# Substitutions in a nanobody against a DUF4442 protein

A glutamate sticks out from a helix of the target, a DUF4442 domain-containing protein from Flavobacteriales, with leucines and lysines for neighbours. The starting nanobody wraps a serine-rich loop around it. Every structure and effect on binding described here comes from computation rather than experiment.

Target sequence: MAKRKTLTQWRWMLRIMGWWYIPLIGYVRPRLELIDDEKAVLSIRLRRRTRNHLKSMYFGSLAVGADVAAGLHAFYFSDELGVKPSFVFKSMQATFHKRAMSTVYFTSNEGIKVKELVLLAQQTGERQNLFVTVEATSEGESVATFLMEISVRLSDL

Starting nanobody: QVQLVESGGGLVQAGGSLRLSCAASGSTSSIILMGWYRQAPGKERELVAAISKSSSLTYYADSVKGRFTISRDNAKNTVYLQMNSLKPEDTAVYYCAATGDSGTFDYWGQGTQVTVSS

Co-folded model of the target and the binder:
Amino acid sequence: MAKRKTLTQWRWMLRIMGWWYIPLIGYVRPRLELIDDEKAVLSIRLRRRTRNHLKSMYFGSLAVGADVAAGLHAFYFSDELGVKPSFVFKSMQATFHKRAMSTVYFTSNEGIKVKELVLLAQQTGERQNLFVTVEATSEGESVATFLMEISVRLSDL
Amino acid sequence: QVQLVESGGGLVQAGGSLRLSCAASGSTSSIILMGWYRQAPGKERELVAAISKSSSLTYYADSVKGRFTISRDNAKNTVYLQMNSLKPEDTAVYYCAATGDSGTFDYWGQGTQVTVSS
């Protein structure tokens, strides 16, 4: 069984992703709060760089949060298998319930379904797709719900 | 820790149908994928179909697409392979297999013979 990375190691990997590979993610500065086999939680603070002209969180910042939250388990389980995922989103649907006036938390509770997706992609060698729900909350209330269609194929490195 | 028991194999004429069943017992909470492999004499085992436990993602080998259907009854910890429009080329020993936490198919049934006569 491969040794699992710590939360600190995953935070560092998210920072590298943001600085070198996807600078828009880096600009928004999402923070990973928790990741385990079932759940991933990250936060985005309401700051000048993440807010709109009405001083609420810009919907683009919310999309970045949903992007990271929906995709993180694919990297988490691929890392556990020692493989690198080819990962894209096929579709995204967002429903905005309230304006977010403070820190927003992005939660995926669907880690086990993503594990299934990664393992099936590994066993078949084919691209596999799955819808993942991400709930965005602020001050304990839902501010947005995202339905993210992820698409994963595994490749050897 | 996981035991897999297949049933439903047998002899059938070309064009006919069979339904294979695989009942899982033991530490079934660790199962992520279940599937069916087959091995004809002198050939390598091949993955025929697979299904995930919770998201119902499915896979079919190209040779069986449109003819075979995998399904799952989680209440019974049982996976089914409905095999329609059978061909002599489908003749093989069919094995039920399941993954554990390792991500590989670690658990195997003893196999059930399927023979398709022309």

Numbering is sequential along each chain and follows no antibody scheme. Each mutant is built on and compared with the template, meaning the best design so far. Substitutions are always in the nanobody.

## Thr104 to Arg

Thr104 in CDR3 only grazes the target's Gln123. Arg is predicted to leave binding essentially unchanged, so Thr stays. The longer, charged side chain makes the same marginal contact and apparently finds no partner.

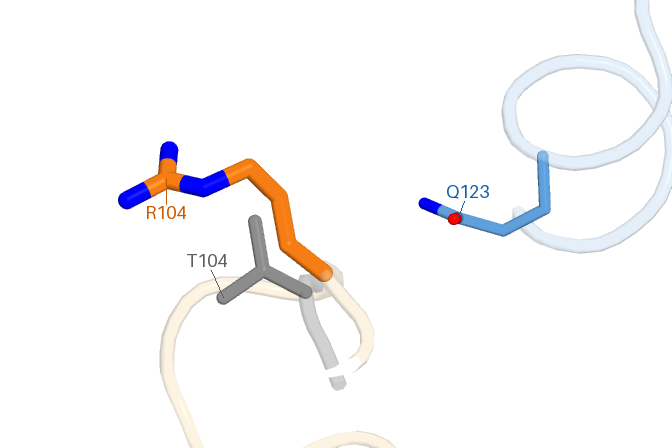
Thr104 to Arg beside Gln123, with the old side chain in gray, the new one in orange and the target in blue. Throughout, dashed lines are the polar contacts of just the one model drawn; only those that persist from model to model count as bonds in the text.

## Phe105 to Trp

Phe105 in CDR3 rests against the target's Gln123. The mutant is predicted to bind more tightly and becomes the template. Trp keeps the packing and adds a hydrogen bond to Gln123, probably because indole offers an NH donor as well as a broad face. The gain comes despite framework Asp62 now lying near the target's like-charged Glu126.

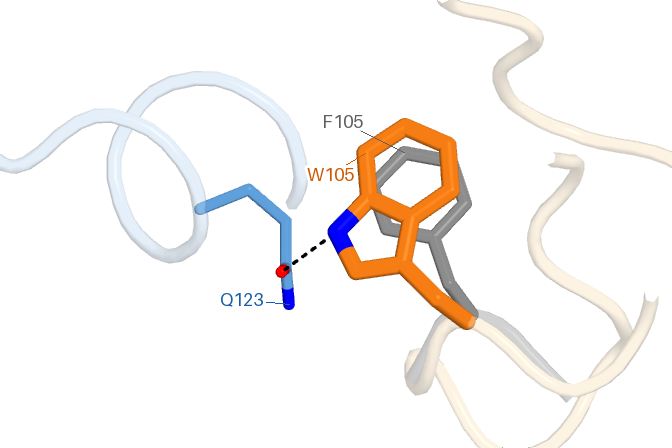
Phe105 to Trp, with the target's Gln123.

## Leu57 to Phe

Leu57 in CDR2 nestles against the target's Leu117 and Leu120. Phe is predicted to impair binding severely, and Leu is retained. The ring touches the target's Lys113, Glu116, Leu117 and Leu130 but leaves Leu120, while the nanobody's Ser55 loses Lys113. A rigid ring seems to fit this leucine patch poorly, however many neighbours it reaches.

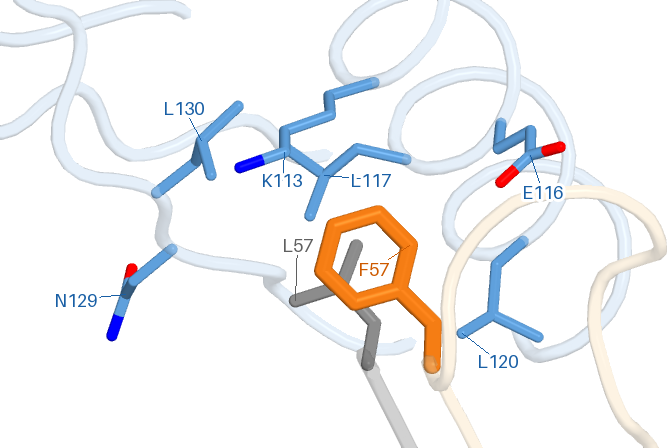
Leu57 to Phe among the target's Lys113, Glu116, Leu117, Leu120, Asn129 and Leu130.

## Lys53 to Ile

In this template, Lys53 of CDR2 makes only slight contact with the target's Glu116. Predicted binding is about the same with Ile, which is not adopted. Ile53 hydrogen-bonds to Glu116 through its backbone, an interaction that needs no particular side chain.

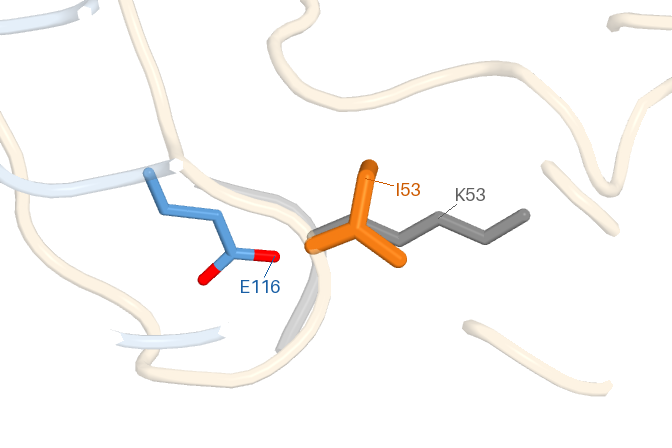
Lys53 to Ile near the target's Glu116.

## Asp101 to Ser

Asp101 in CDR3 forms a salt bridge with the target's Lys115 in the starting model, but hardly reaches it in the current template. Ser makes no appreciable difference to predicted binding, so Asp remains. A backbone hydrogen bond to Lys115 appears, and the charge pair was presumably contributing little.

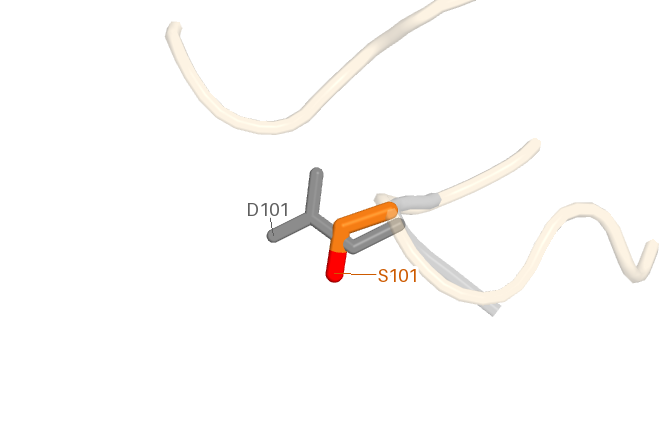
Asp101 to Ser, with no target residue close enough to be drawn.

## Tyr59 to Gln

Tyr59 in CDR2 lies against the target's Thr124 and Glu126. This mutant is predicted to bind much more weakly and is set aside. Gln keeps those contacts, touches Leu120 and hydrogen-bonds to Gln128, and the nanobody's Leu33 reaches Gln123. The contacts alone do not explain the drop, though a flexible amide may be a poor replacement for a flat aromatic surface.

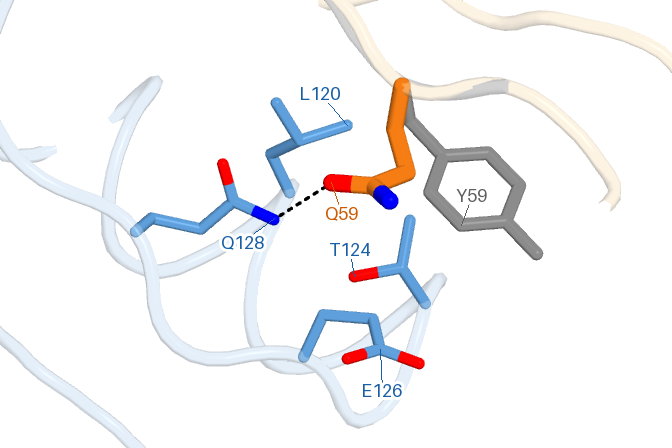
Tyr59 to Gln, with the target's Leu120, Thr124, Glu126 and Gln128.

## Trp105 to Tyr

Trp105 both packs against and hydrogen-bonds to the target's Gln123. Tyr is predicted to impair binding, so Trp stays. The new ring has no stable contact with the target, and the easing of Asp62 away from Glu126 does not compensate. Tyr can donate a hydrogen bond too, but its hydroxyl is probably in the wrong place.

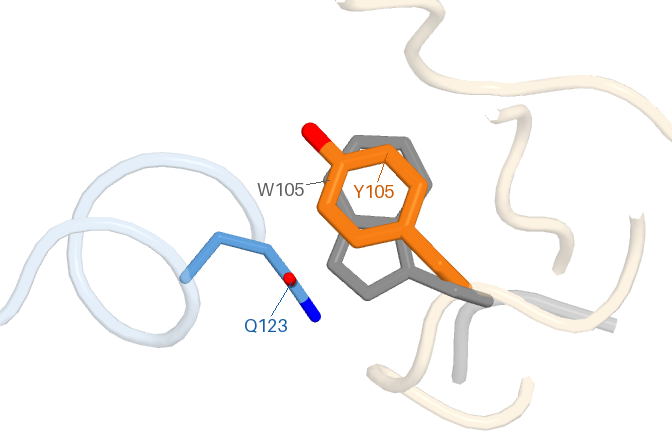
Trp105 to Tyr beside the target's Gln123.

## Ser52 to Asn

Ser52 in CDR2 sits against the target's Glu116 and hydrogen-bonds to it. With Asn, the nanobody is predicted to bind far more weakly, and the template stands. Asn52 preserves both interactions, but nearby Ser54 loses its backbone and side-chain hydrogen bonds to Glu116, and Ser55 loses Lys113. The larger side chain likely distorts the loop around the carboxylate.

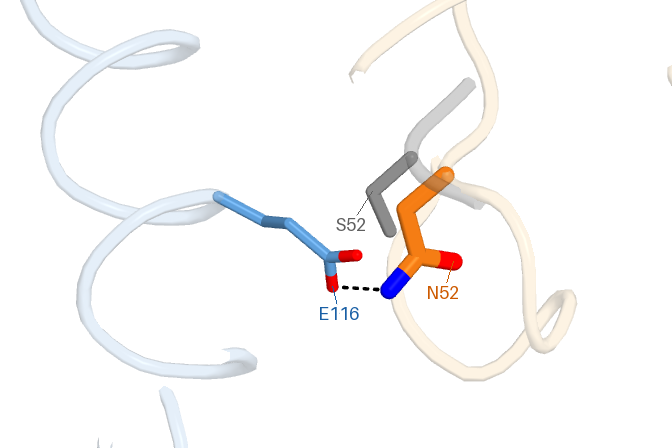
Ser52 to Asn at the target's Glu116.

## Ser102 to Asn

Ser102 in CDR3 just brushes the target's Leu81. The substitution is predicted to be neutral and is not kept. Asn makes equally faint contact, which suggests a position on the rim of the interface.

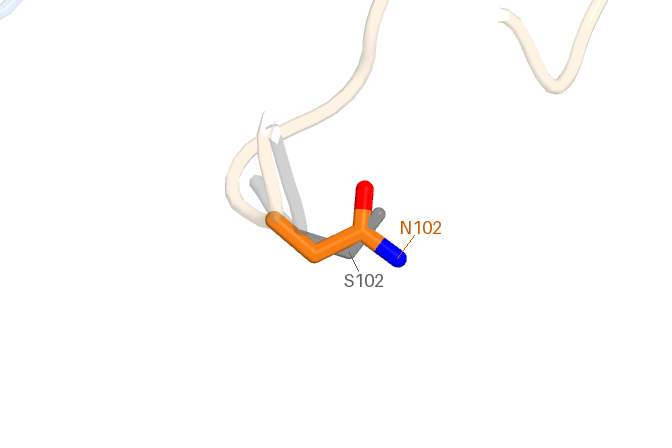
Ser102 to Asn, with no target residue near enough to be shown.

## Leu33 to Phe

Leu33 in CDR1 meets the target's Leu119 and Leu120. The mutant is predicted to bind more weakly, so Leu is kept. Phe trades Leu119 for Glu116, while the nanobody's Ile32 loses its contact with Glu116, and Ser54 and Ser55 lose their backbone hydrogen bonds to it. Tyr59 gains contacts with the target's Leu120 and Glu126, but the extra bulk appears to unsettle the centre of the site.

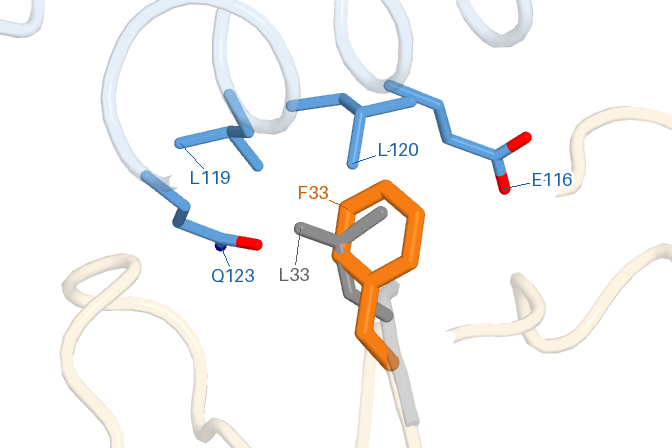
Leu33 to Phe, with the target's Glu116, Leu119, Leu120 and Gln123.

## Trp105 to Gln

Trp105 supplies a ring face and a hydrogen bond to the target's Gln123. Replacing it is predicted to impair binding, and the template is unchanged. Gln retains the hydrogen bond without the packing. The nanobody's Thr99 gains a bond to Gln123, while Gly103 loses its own. Together with the Phe and Tyr results, this suggests the position benefits from packing and hydrogen bonding at once.

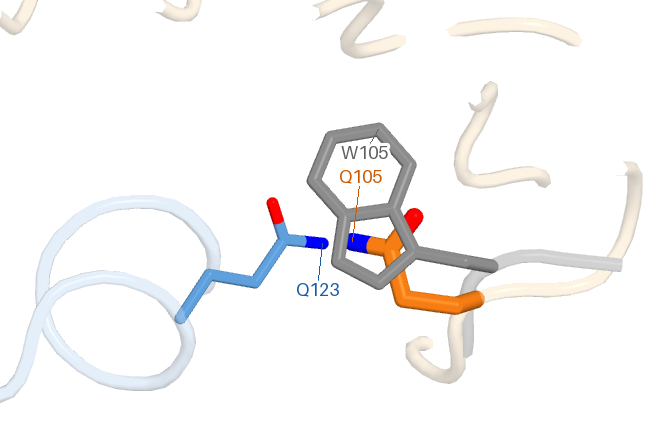
Trp105 to Gln next to the target's Gln123.

## Ile32 to Tyr

Ile32 in CDR1 contacts the target's Glu116 and Leu119. Tyr is predicted to improve binding, and this mutant takes over as the template. It keeps both contacts, extends to Ile112 and Lys115, and hydrogen-bonds to Lys115. Elsewhere, Leu57 reaches the target's Leu130, and Ser52 gives up its hydrogen bond to Glu116. There seems to be room along the helix for a ring with a polar tip.

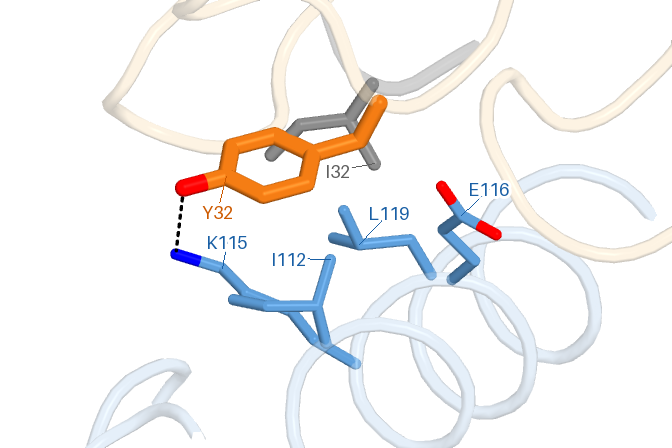
Ile32 to Tyr among the target's Ile112, Lys115, Glu116 and Leu119.

## Ser102 to Asn, with Tyr32 in place

Ser102 still only skims the target's Leu81. Predicted binding again holds level, and Ser stays. Asn now grazes Leu119 as well, evidently too lightly to matter.

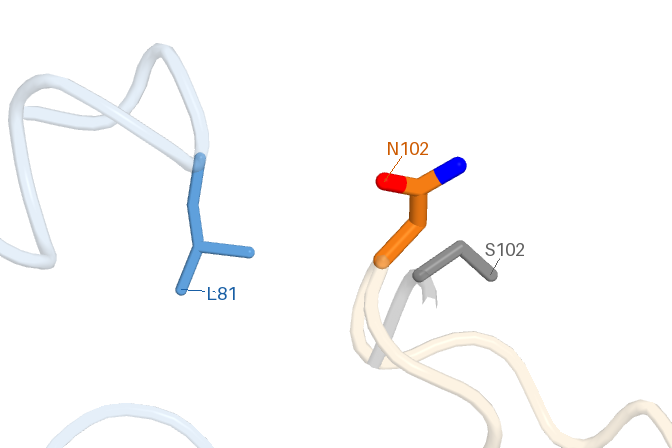
Ser102 to Asn near the target's Leu81.

## Tyr59 to Phe

Tyr59 now covers the target's Leu120, Thr124 and Glu126. Phe is predicted to bind about as tightly, so Tyr is left in place. The ring keeps Thr124 and Glu126 but loses Leu120. Set beside the Gln mutant, this points to the ring as the useful part and the hydroxyl as optional.

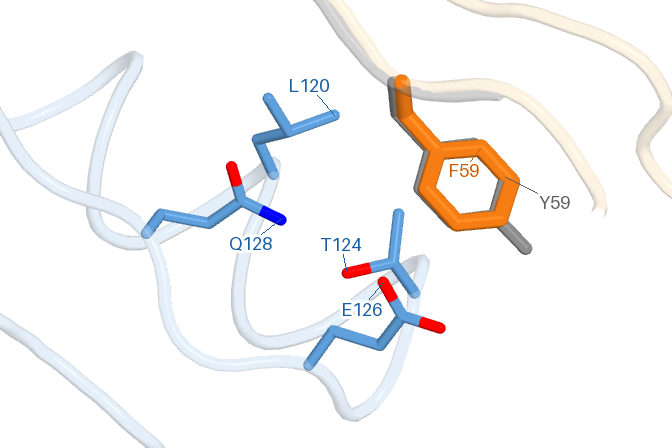
Tyr59 to Phe, with the target's Leu120, Thr124, Glu126 and Gln128.

## Leu33 to Tyr

Leu33 remains seated on the target's Leu119 and Leu120. Tyr is predicted to impair binding drastically and is dropped. The complex cannot be modelled with confidence, so no new contacts can be trusted. As with Phe, a ring may be too bulky here, and a hydroxyl among leucines could add to the cost.

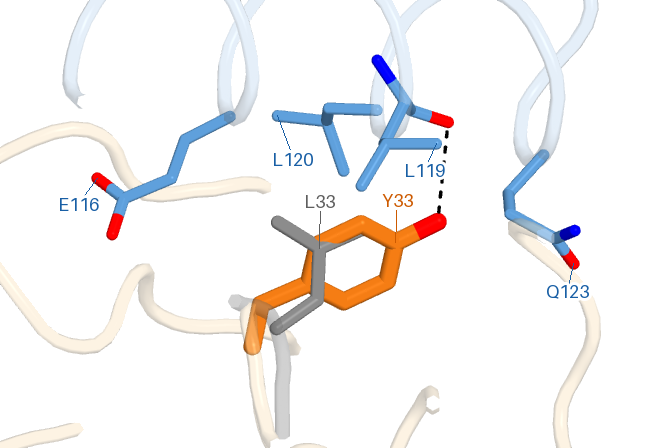
Leu33 to Tyr, with the target's Glu116, Leu119, Leu120 and Gln123.

## Lys53 to Gly

In this template, Lys53 hydrogen-bonds to the target's Glu116 through its backbone. Removing the side chain has little predicted effect, and Lys is retained. Gly keeps that bond, although Tyr32 loses its bond to the target's Lys115 and Leu57 loses Leu130. Since Lys, Ile and Gly fare alike, the main chain probably does the work.

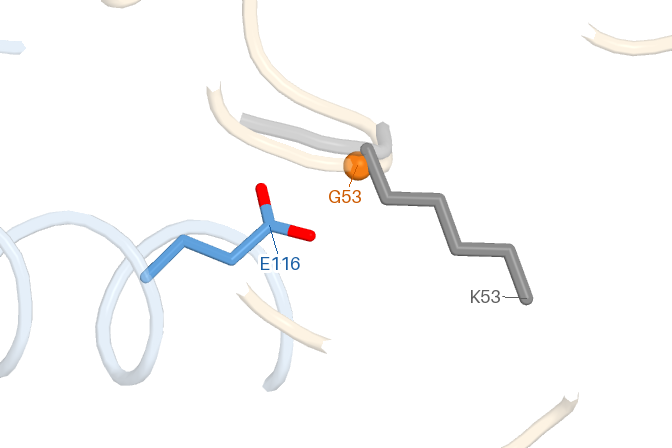
Lys53 to Gly beside the target's Glu116.

## Ser55 to Ala

Ser55 in CDR2 touches the target's Lys113 and bonds to Glu116 through both backbone and hydroxyl. Ala is predicted to bind comparably and is not carried forward. It keeps the Lys113 contact and the backbone bond, while Leu57 slips off the target's Leu130. The hydroxyl looks dispensable, perhaps because the rest of the loop still satisfies the carboxylate.

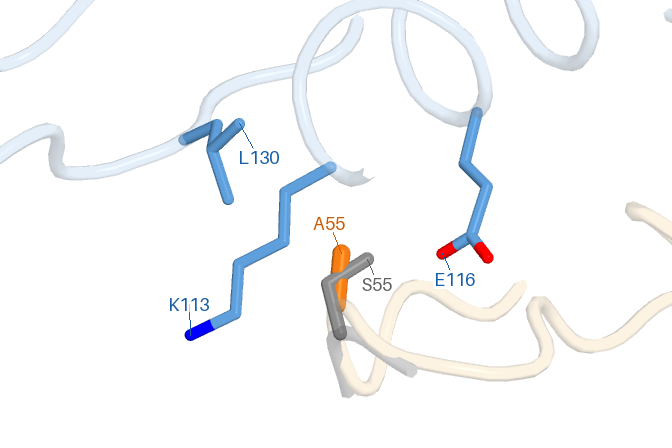
Ser55 to Ala, with the target's Lys113, Glu116 and Leu130.

## The final design

The best design carries Phe105 to Trp and Ile32 to Tyr. It is predicted to bind much more tightly than the starting nanobody, and its interface is modelled with confidence.

Final nanobody: QVQLVESGGGLVQAGGSLRLSCAASGSTSSIYLMGWYRQAPGKERELVAAISKSSSLTYYADSVKGRFTISRDNAKNTVYLQMNSLKPEDTAVYYCAATGDSGTWDYWGQGTQVTVSS

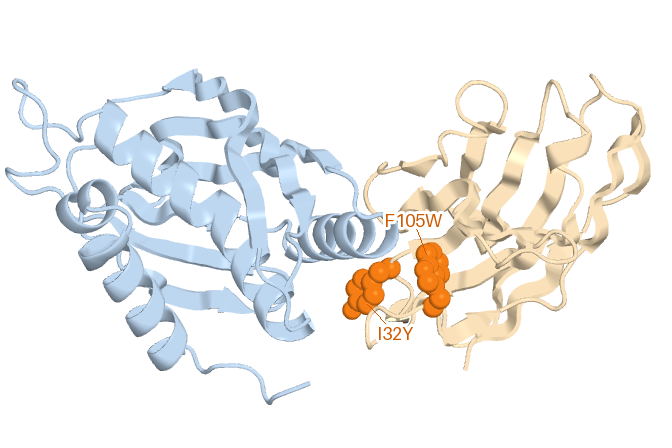
The final complex, with the target in pale blue, the nanobody in pale orange and the substituted side chains as orange spheres.

## What this target wants

The predictions favor a compact CDR2 loop around the target's Glu116, with a small Ser at position 52 and hydrogen bonds from the backbone of residues 53 to 55 and the Ser54 side chain. They favor Leu at nanobody positions 33 and 57, facing the target's Leu117, Leu119 and Leu120.

Aromatic residues are favored around that core: Tyr32 reaching the target's Ile112 and Lys115, Tyr or Phe at position 59 over Thr124 and Glu126, and Trp105 against Gln123. The substitutions tried at nanobody positions 53, 55, 101, 102 and 104 make little predicted difference.

The changes to avoid, by these predictions, are rings at positions 33 and 57, the larger Asn at 52, and giving up the ring at 59 or the indole at 105, even for a side chain that can hydrogen-bond.